The target is the bacterial protein GrpE.

Target sequence: MQREKEEQTRYANESFMRELLPVIDNLERALEHSEPGADQGGLQEGLNMTLKGFLDTLTRFGCTPVETAGKPFNPNFHEAVSQEESADHEPNTVLRELQKGYMLKERLLRPAMVLVSKRTSQQDNATREKTTAKTAEANSGEVKIKVKKG

Starting minibinder: MARELYEALRRAEERPEELERRLRRFRERLERLEERLEEVDPEQRELLFFLVAAVLIAVEIEMRRSGGGSPAVRREIAELRRRGERYYREVFGQ

Backbone model:
């Protein structure tokens, strides 16, 4: 009873938080398109600091970004928009975040939209080499089997 | 040359109307959120304060880039500023 009430309170504002996410995206996009060094009286720095205060407050509510950079792709938290071959990463690794995802405590509010790596020909060859290495050791006792059968 | 100047002036005239529409949509979203605040705690007003502050700063950047705003845009800015000040007082002044 008490635990159920606390869980309902923790998630009571899910709809409210979800309504805020597109506005955050637009503000971050505005900051990304600002020219470095073209700060008009500190307005861009002011926007950055204000947005930081907002995100810090979200964290206090348990609303945090989904982890993306360098992580394995996880369909429970990520939505892959496109794939790209990468020799520098294992297959199905998140290469880039295209839109932030967010958690509210343990619940997903929105998945992160990401670009993921895919297999290269070299990785396919390495997989094939491992598969062929297994067969050599099992056959050393075949003479013993023939004697027993016979 | 004259064609390029005409196109620039035309773009400048269109920006104030687009900014007005964006501010009106944001105000309408804010009003819907406020209707729900009767059931939520004061800490959500802190989120609304920072959100309004960030929007106002972004609008100022846009107005400096485009050469200012219409009277309708200025009215929306004044309304947002009043709401942000109210949120600030409710969170930090109480």
């Amino acid at each position: 009873m008490q635990r159920e009430k606390e869980e309902q309170t923790r998630y009571a504002n899910e709809s409210f938080m979800r309504e805020l996410l597109p506005v955050i995206d637009n503000l971050e996009r505005a900051l990304e398109h600002s020219e470095p060094g073209a700060d008009q009286g500190g307005l861009q720095e002011g926007l950055n600091m204000t947005l930081k205060g907002f995100l810090d407050t979200l964290t206090r509510f348990g609303c945090t970004p989904v982890e993306t950079a360098g992580k394995p792709f996880n369909p429970n938290f990520h939505e892959a928009v496109s794939q790209e071959e990468s020799a520098d990463h294992e297959p199905n690794t998140v290469l880039r975040e295209l839109q932030k995802g967010y958690m509210l405590k343990e619940r997903l509010l929105r998945p992160a939209m990401v670009l993921v790596s895919k297999r290269t020909s070299q990785q396919d060859n390495a997989t094939r080499e491992k598969t062929t290495a297994k067969t050599a050791e099992a056959n050393s006792g075949e003479v013993k089997i023939k004697v027993k059968k016979g | 040359m004259a064609r390029e100047l005409y196109e620039a002036l035309r773009r400048a005239e269109e920006r104030p109307e687009e900014l007005e529409r964006r501010l009106r949509r944001f105000r309408e979203r804010l009003e819907r959120l406020e209707e729900r605040l009767e059931e939520v705690d004061p800490e959500q007003r802190e989120l609304l304060f920072f959100l309004v502050a960030a929007v106002l700063i972004a609008v100022e950047i846009e107005m400096r880039r485009s050469g200012g705003g219409s009277p309708a845009v200025r009215r929306e800015i004044a309304e947002l500023r009043r709401r942000g000040e109210r949120y600030y007082r409710e969170v930090f002044g109480q």

Nothing here is measured in a lab: every structure and every outcome is a computed prediction.

## Mutant 1: E46V

Binder E46, on helix 3, lies against target T57, hydrogen-bonds to it, and forms a salt bridge with target R60. Against the starting design, the E46V mutant is predicted to win on affinity, and it becomes the running best.

Valine gives up both polar bonds but keeps touching target T57 and reaches target F61, as binder Q44 now does too. Elsewhere, binder R29 loses its salt bridge to target E19, and binder Q44 leaves target F16. The likely lesson is that nonpolar contact beside an aromatic ring can outweigh a salt bridge, whose charges must compete with water.

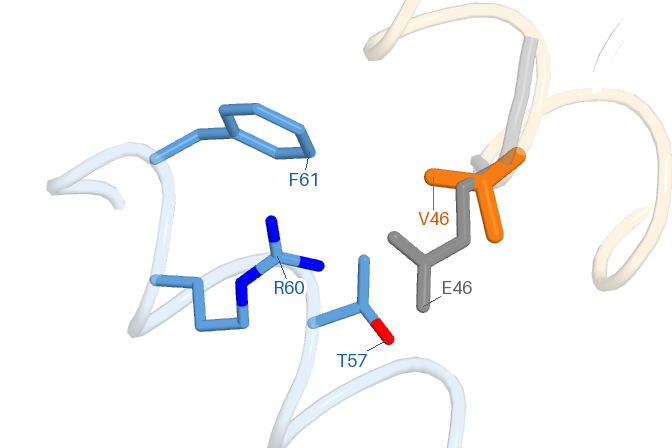
E46V beside target T57, R60 and F61, with the old side chain in gray, the new one in orange and target residues in blue. Each close-up shows one of several predicted models, with close polar atoms joined by dashes; some don't hold up in repeat predictions, and the text doesn't count them.

## Mutant 2: A2L

Binder A2, on helix 1, has no stable contact with the target. Assessed for binding, the A2L mutant is expected to hold the target less strongly than the running best, so alanine stays.

Leucine finds no lasting partner either, and binder E43 loses contact with target F61. The contacts do not show how the two are connected.

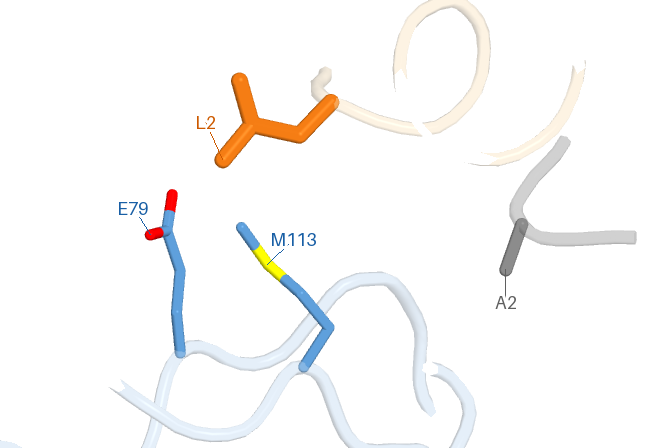
A2L with target E79 and M113, the old binder superimposed on the new pose.

## Mutant 3: R29L

Binder R29, on helix 2, now hydrogen-bonds to the backbone of target E19. Modelled in complex with the target, the R29L mutant is seemingly a stronger binder, and the edit is carried forward.

Leucine rests against target E19. With its salt bridge already gone, arginine probably offers little here, while leucine can cover the nonpolar stem of the glutamate.

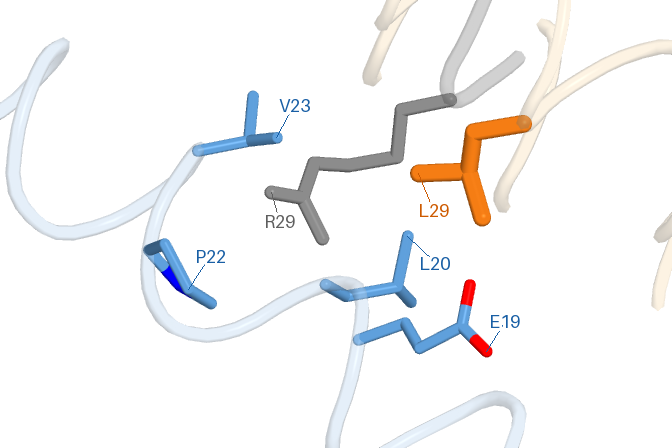
R29L among target E19, L20, P22 and V23.

## Mutant 4: R36N

Binder R36, on helix 2, makes no consistent target contact in the running best. Against that design, the R36N mutant loses on predicted affinity and is dropped.

Asparagine also lacks a partner. Binder Q44 shifts from target F61 to F16, and binder V55 loses target L27. Asparagine is a poorer helix former than arginine, so the cost may lie in the binder's own shape.

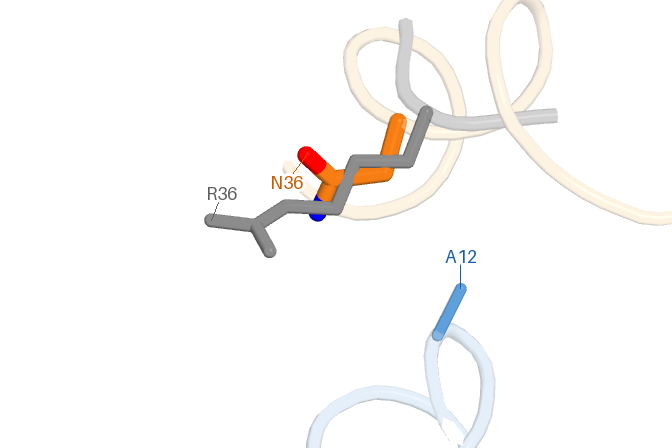
R36N near target A12.

## Mutant 5: F26Y

Binder F26, on helix 2, sits against target V23. The F26Y mutant is computed to bind far less strongly than the running best, and phenylalanine stays.

Tyrosine still touches target V23, but binder V55 and I61 lose target L27 and Q44, respectively. The only addition is a hydroxyl, which suggests that this site lacks the room or the hydrogen-bond partner for it.

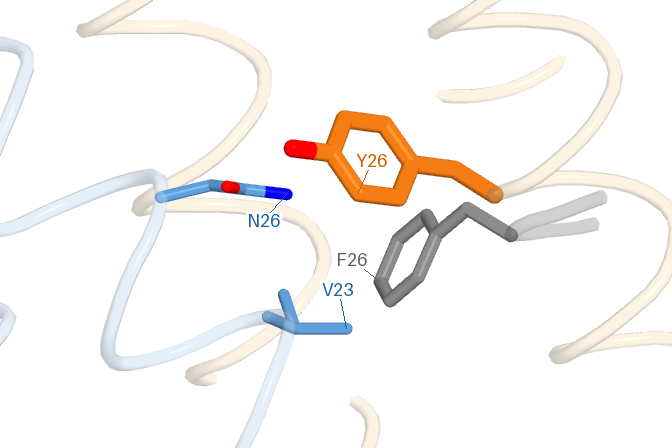
F26Y beside target V23 and N26.

## Mutant 6: L51Y

Binder L51, on helix 3, contacts target V23 and F54. Modelled with the target, the L51Y mutant appears to be a far weaker binder and is discarded.

The binder can no longer be placed reliably, so new contacts cannot be read. A plausible cause is that the large, rigid ring and its polar tip do not fit a hydrophobic space that suits leucine.

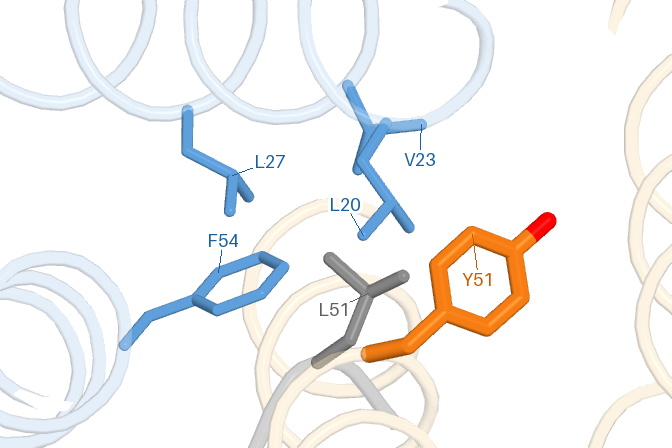
L51Y among target L20, V23, L27 and F54.

## Mutant 7: E14K

Binder E14, on helix 1, only grazes target R29. Against the running best, the E14K mutant is predicted to lose on affinity, and glutamate stays.

Lysine makes no stable target contact. A positive charge near the target's arginine may be unfavorable, though so faint a contact is thin evidence.

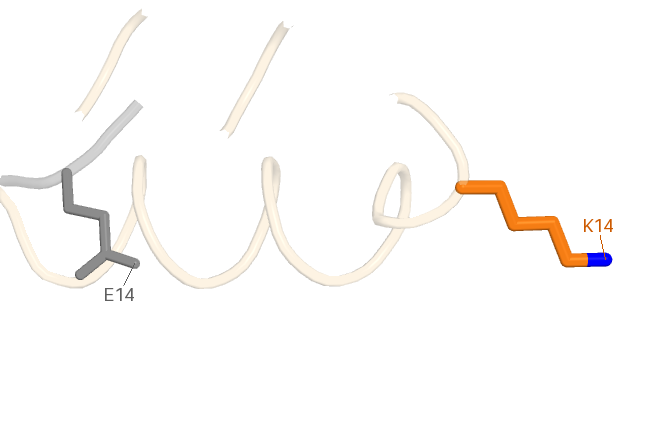
E14K, with the old binder superimposed on the new pose and no target residue near enough to draw.

## Mutant 8: R22A

Binder R22, on helix 2, has no regular partner on the target. The R22A mutant is expected to bind more strongly than the running best, and it takes that place.

Alanine has no partner either, but binder helix 1 now engages target N26: binder A2 and Y6 make backbone hydrogen bonds to it, and binder L5 leans on it. Removing a long, charged side chain may let that helix settle closer. An edit can therefore matter without touching the target.

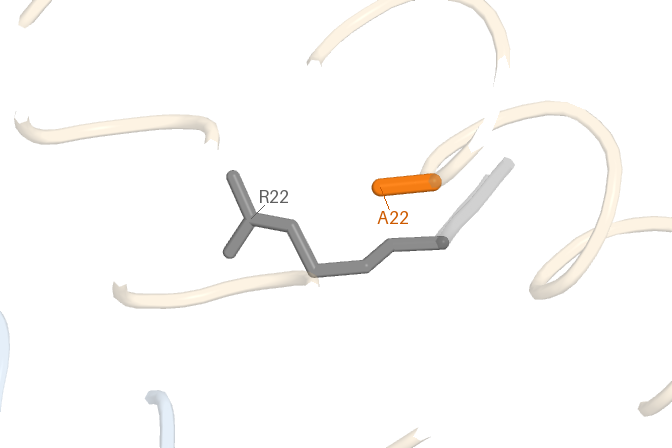
R22A, with no target residue close enough to show.

## Mutant 9: L37S/Q44E/F50Y/A53G

Binder L37, on helix 2, touches target F16. On helix 3, binder Q44 hydrogen-bonds to target N13 and touches target F61, binder F50 covers target G53, F54 and T57, and binder A53 brushes target T50. Modelled in complex, the L37S/Q44E/F50Y/A53G mutant is seemingly a far weaker binder, and none of its edits is kept.

No dependable pose emerges. Serine removes hydrophobic surface, glutamate adds a charge, tyrosine adds a hydroxyl and glycine tends to loosen a helix. Any could contribute, and their effects cannot be separated.

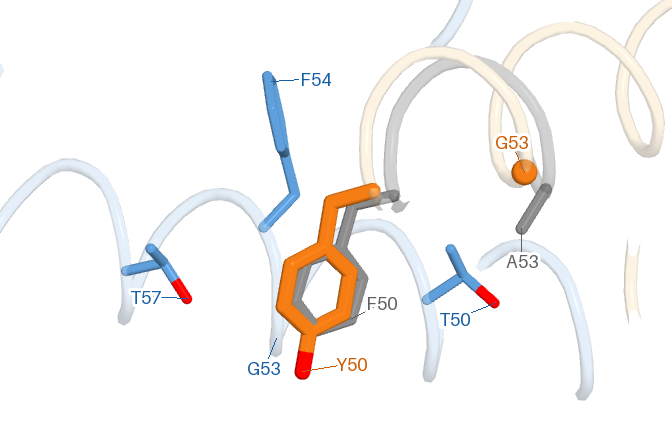
F50Y and A53G with target T50, G53, F54 and T57.

## Mutant 10: I57M

Binder I57, on helix 3, lies against target L43 and L47. Against the running best, the I57M mutant ties on predicted affinity, so the running best is unchanged.

Methionine keeps target L47 and trades target L43 for G46. One hydrophobic contact apparently stands in for another.

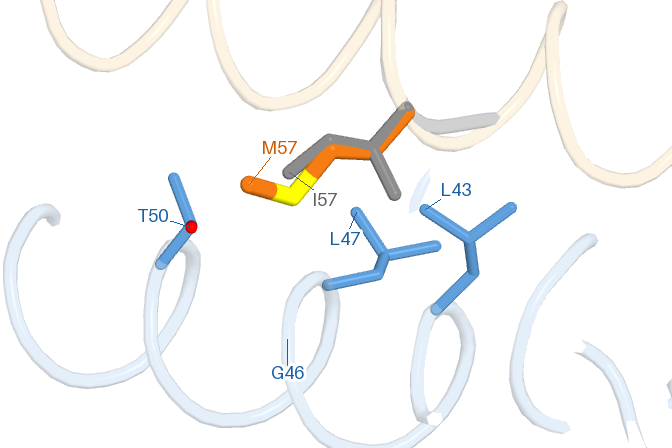
I57M beside target L43, G46, L47 and T50.

## Mutant 11: V46E

Binder V46 now touches target F61, and this edit restores the starting glutamate. The V46E mutant is computed to bind less strongly than the running best, so valine stays.

Glutamate recovers its contact and hydrogen bond with target T57 and its salt bridge with target R60. However, it lacks valine's contact with target F61, and binder A2, L5 and Y6 lose the contacts they had gained with target N26. Valine is thus favored in two backgrounds, which supports a nonpolar preference here.

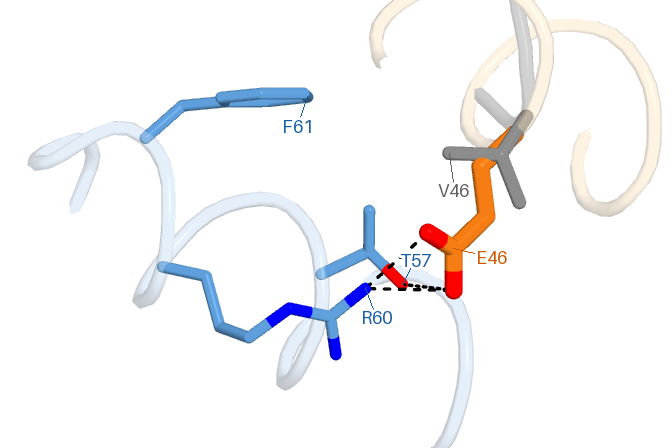
V46E beside target T57, R60 and F61.

## Mutant 12: R3E/E4I/L5F/L48K

On helix 1, binder R3 and E4 skim target N26 and binder L5 rests on it. On helix 3, binder L48 contacts target F16. Modelled with the target, the R3E/E4I/L5F/L48K mutant looks like a far weaker binder and is set aside.

Its placement is too uncertain to give contacts. L48K is a natural suspect, since it brings a charge to a hydrophobic patch, but no mutant tests that edit alone.

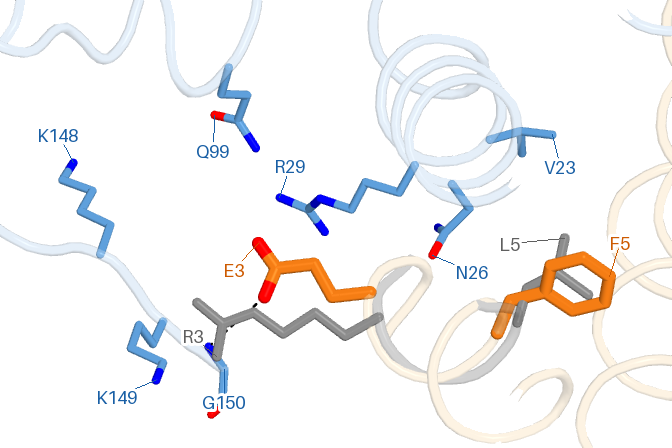
R3E and L5F with target residues including V23, N26 and R29.

## Mutant 13: V40I

Binder V40, in the loop between helices 2 and 3, touches target A12 and N13. Against the running best, the V40I mutant is predicted to lose on affinity and does not replace it.

Isoleucine keeps target A12 and reaches target F16, but loses target N13. The extra carbon may shift how the loop sits, although this exchange does not clearly explain the loss.

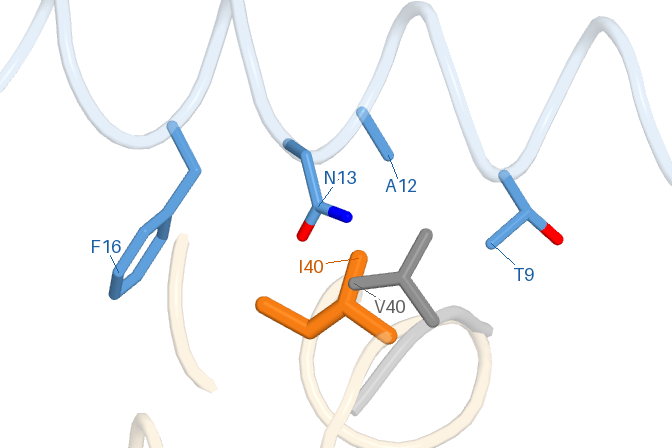
V40I among target T9, A12, N13 and F16.

## Mutant 14: A53I

Binder A53, on helix 3, makes only glancing contact with target T50. The A53I mutant is expected to bind far less strongly than the running best, and alanine stays.

Isoleucine presses on target T50, and binder Q44 gains packing against target N13. More contact is not always better: a bulky, branched side chain probably crowds a spot where the two helices run close together.

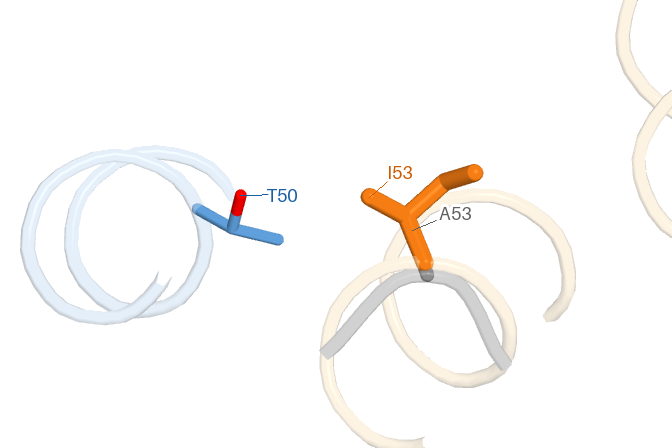
A53I facing target T50.

## Mutant 15: L33R

Binder L33, on helix 2, lies against target F16 and E19. Modelled in complex, the L33R mutant is seemingly a far weaker binder and is rejected.

The prediction gives no trustworthy arrangement of the two chains. Arginine could in principle pair with target E19, but losing leucine's nonpolar cover of target F16 likely costs much more.

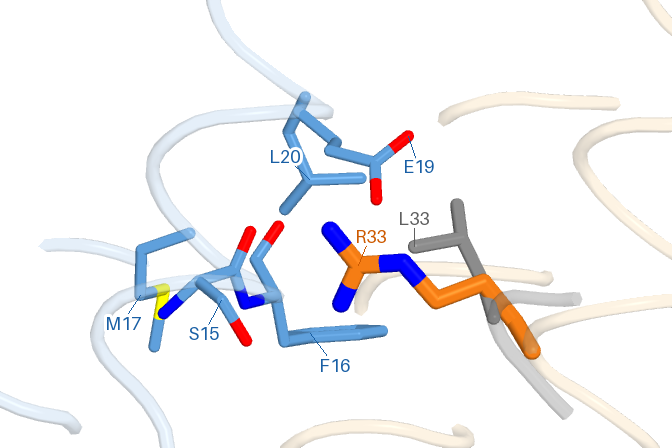
L33R overlaid on the earlier design's pose, with target S15, F16, M17, E19 and L20.

## Mutant 16: I57Y

Binder I57 still contacts target L43 and L47. Against the running best, the I57Y mutant is predicted to tie on affinity and is not adopted.

Tyrosine keeps both contacts and adds target G46 and T50. Together with the methionine result, this suggests a roomy site that accepts several large side chains without rewarding extra bulk.

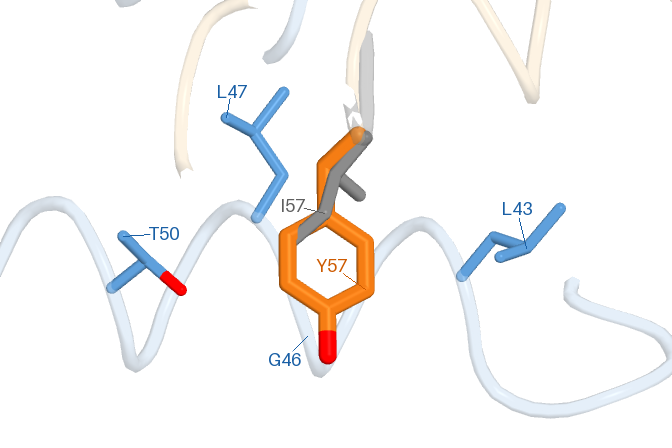
I57Y beside target L43, G46, L47 and T50.

## Mutant 17: R25E/V40I/F50L/I57M

Binder R25, on helix 2, has no stable target contact, while binder V40 touches target A12 and N13. Binder F50 covers target G53, F54 and T57, and binder I57 meets target L43 and L47. The R25E/V40I/F50L/I57M mutant is computed to bind more strongly than the running best, and all four edits are carried forward.

Binder E25 has no partner, binder I40 touches target A12, N13 and F16, binder L50 keeps only target F54, and binder M57 spans target L43, G46 and L47. Binder E39 gains a backbone hydrogen bond to target T9, and binder Q44 regains target F16. Binder Y6 loses a hydrogen bond to target H33, and binder A54 leaves target L27.

In the single-edit predictions V40I loses and I57M ties, so the gain presumably comes from R25E, F50L or the edits acting together. None can be credited individually.

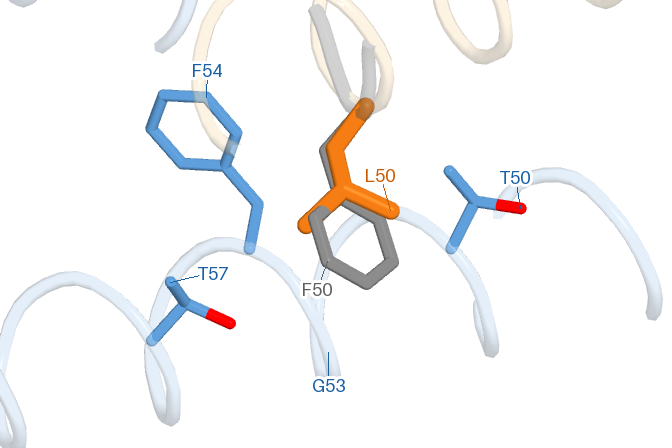
F50L with target T50, G53, F54 and T57.

## Mutant 18: L51E

Binder L51 still sits against target V23 and F54. Modelled with the target, the L51E mutant appears to be a far weaker binder, and leucine stays.

No reliable pose is found. Burying a carboxylate among hydrophobic residues is probably too costly. Since tyrosine also fares badly here, the site seems to need both leucine's size and its nonpolar character.

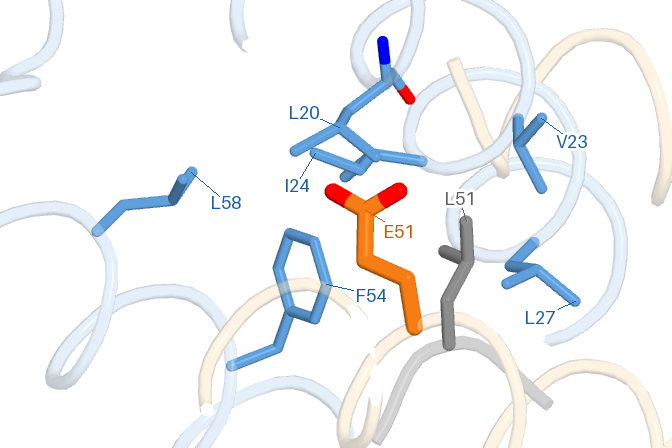
L51E overlaid on the earlier design's pose, with target L20, V23, I24, L27, F54 and L58.

## The final design

The overall best is mutant 17, which carries R22A/R25E/R29L/V40I/E46V/F50L/I57M relative to the start. It is predicted to bind far more strongly than the starting design, and its interface is modelled with confidence.

Final sequence: MARELYEALRRAEERPEELERALREFRELLERLEERLEEIDPEQRVLLFLLVAAVLMAVEIEMRRSGGGSPAVRREIAELRRRGERYYREVFGQ

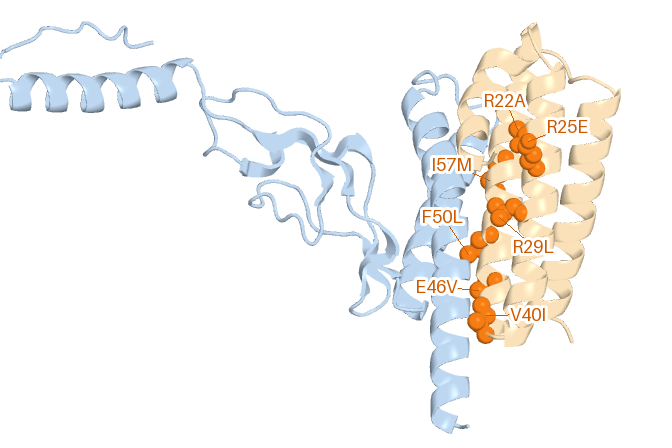
The whole final complex, with the target in pale blue, the binder in pale orange and side chains that differ from the start as orange spheres.

## What GrpE wants from a binder

The predictions favor a hydrophobic core rich in leucine. Binder L33, L37 and L48 gather around target F16, and binder L51 meets target V23 and F54. Binder L47, never edited, spans target F16, M17, L20, F54, T57, L58 and F61. Single edits most strongly support keeping leucine at binder positions 33 and 51, phenylalanine at 26 and a small alanine at 53.

Around that core, the predictions favor nonpolar side chains over the original charged ones: binder V46 against target F61, and binder L29 against target E19. Binder position 57, by target L43 and L47, accepts isoleucine, methionine or tyrosine about equally. Binder E25, I40 and L50 are supported only as a group with M57.

Polar contacts line the edges of the modelled interface. Binder helix 1 hydrogen-bonds to target N26, apparently helped by a small residue at binder position 22. Binder R32 and R36 pair with target E19, binder Q44 bonds to target N13, and binder R64 bonds to the backbone of target Q40.

On the binder, the predictions disfavor charge in the core (L33R, L51E) and extra bulk or a hydroxyl at seemingly tight sites (F26Y, L51Y, A53I). They also caution against treating positions with little target contact as free to change, since A2L, E14K and R36N each lower the predicted affinity.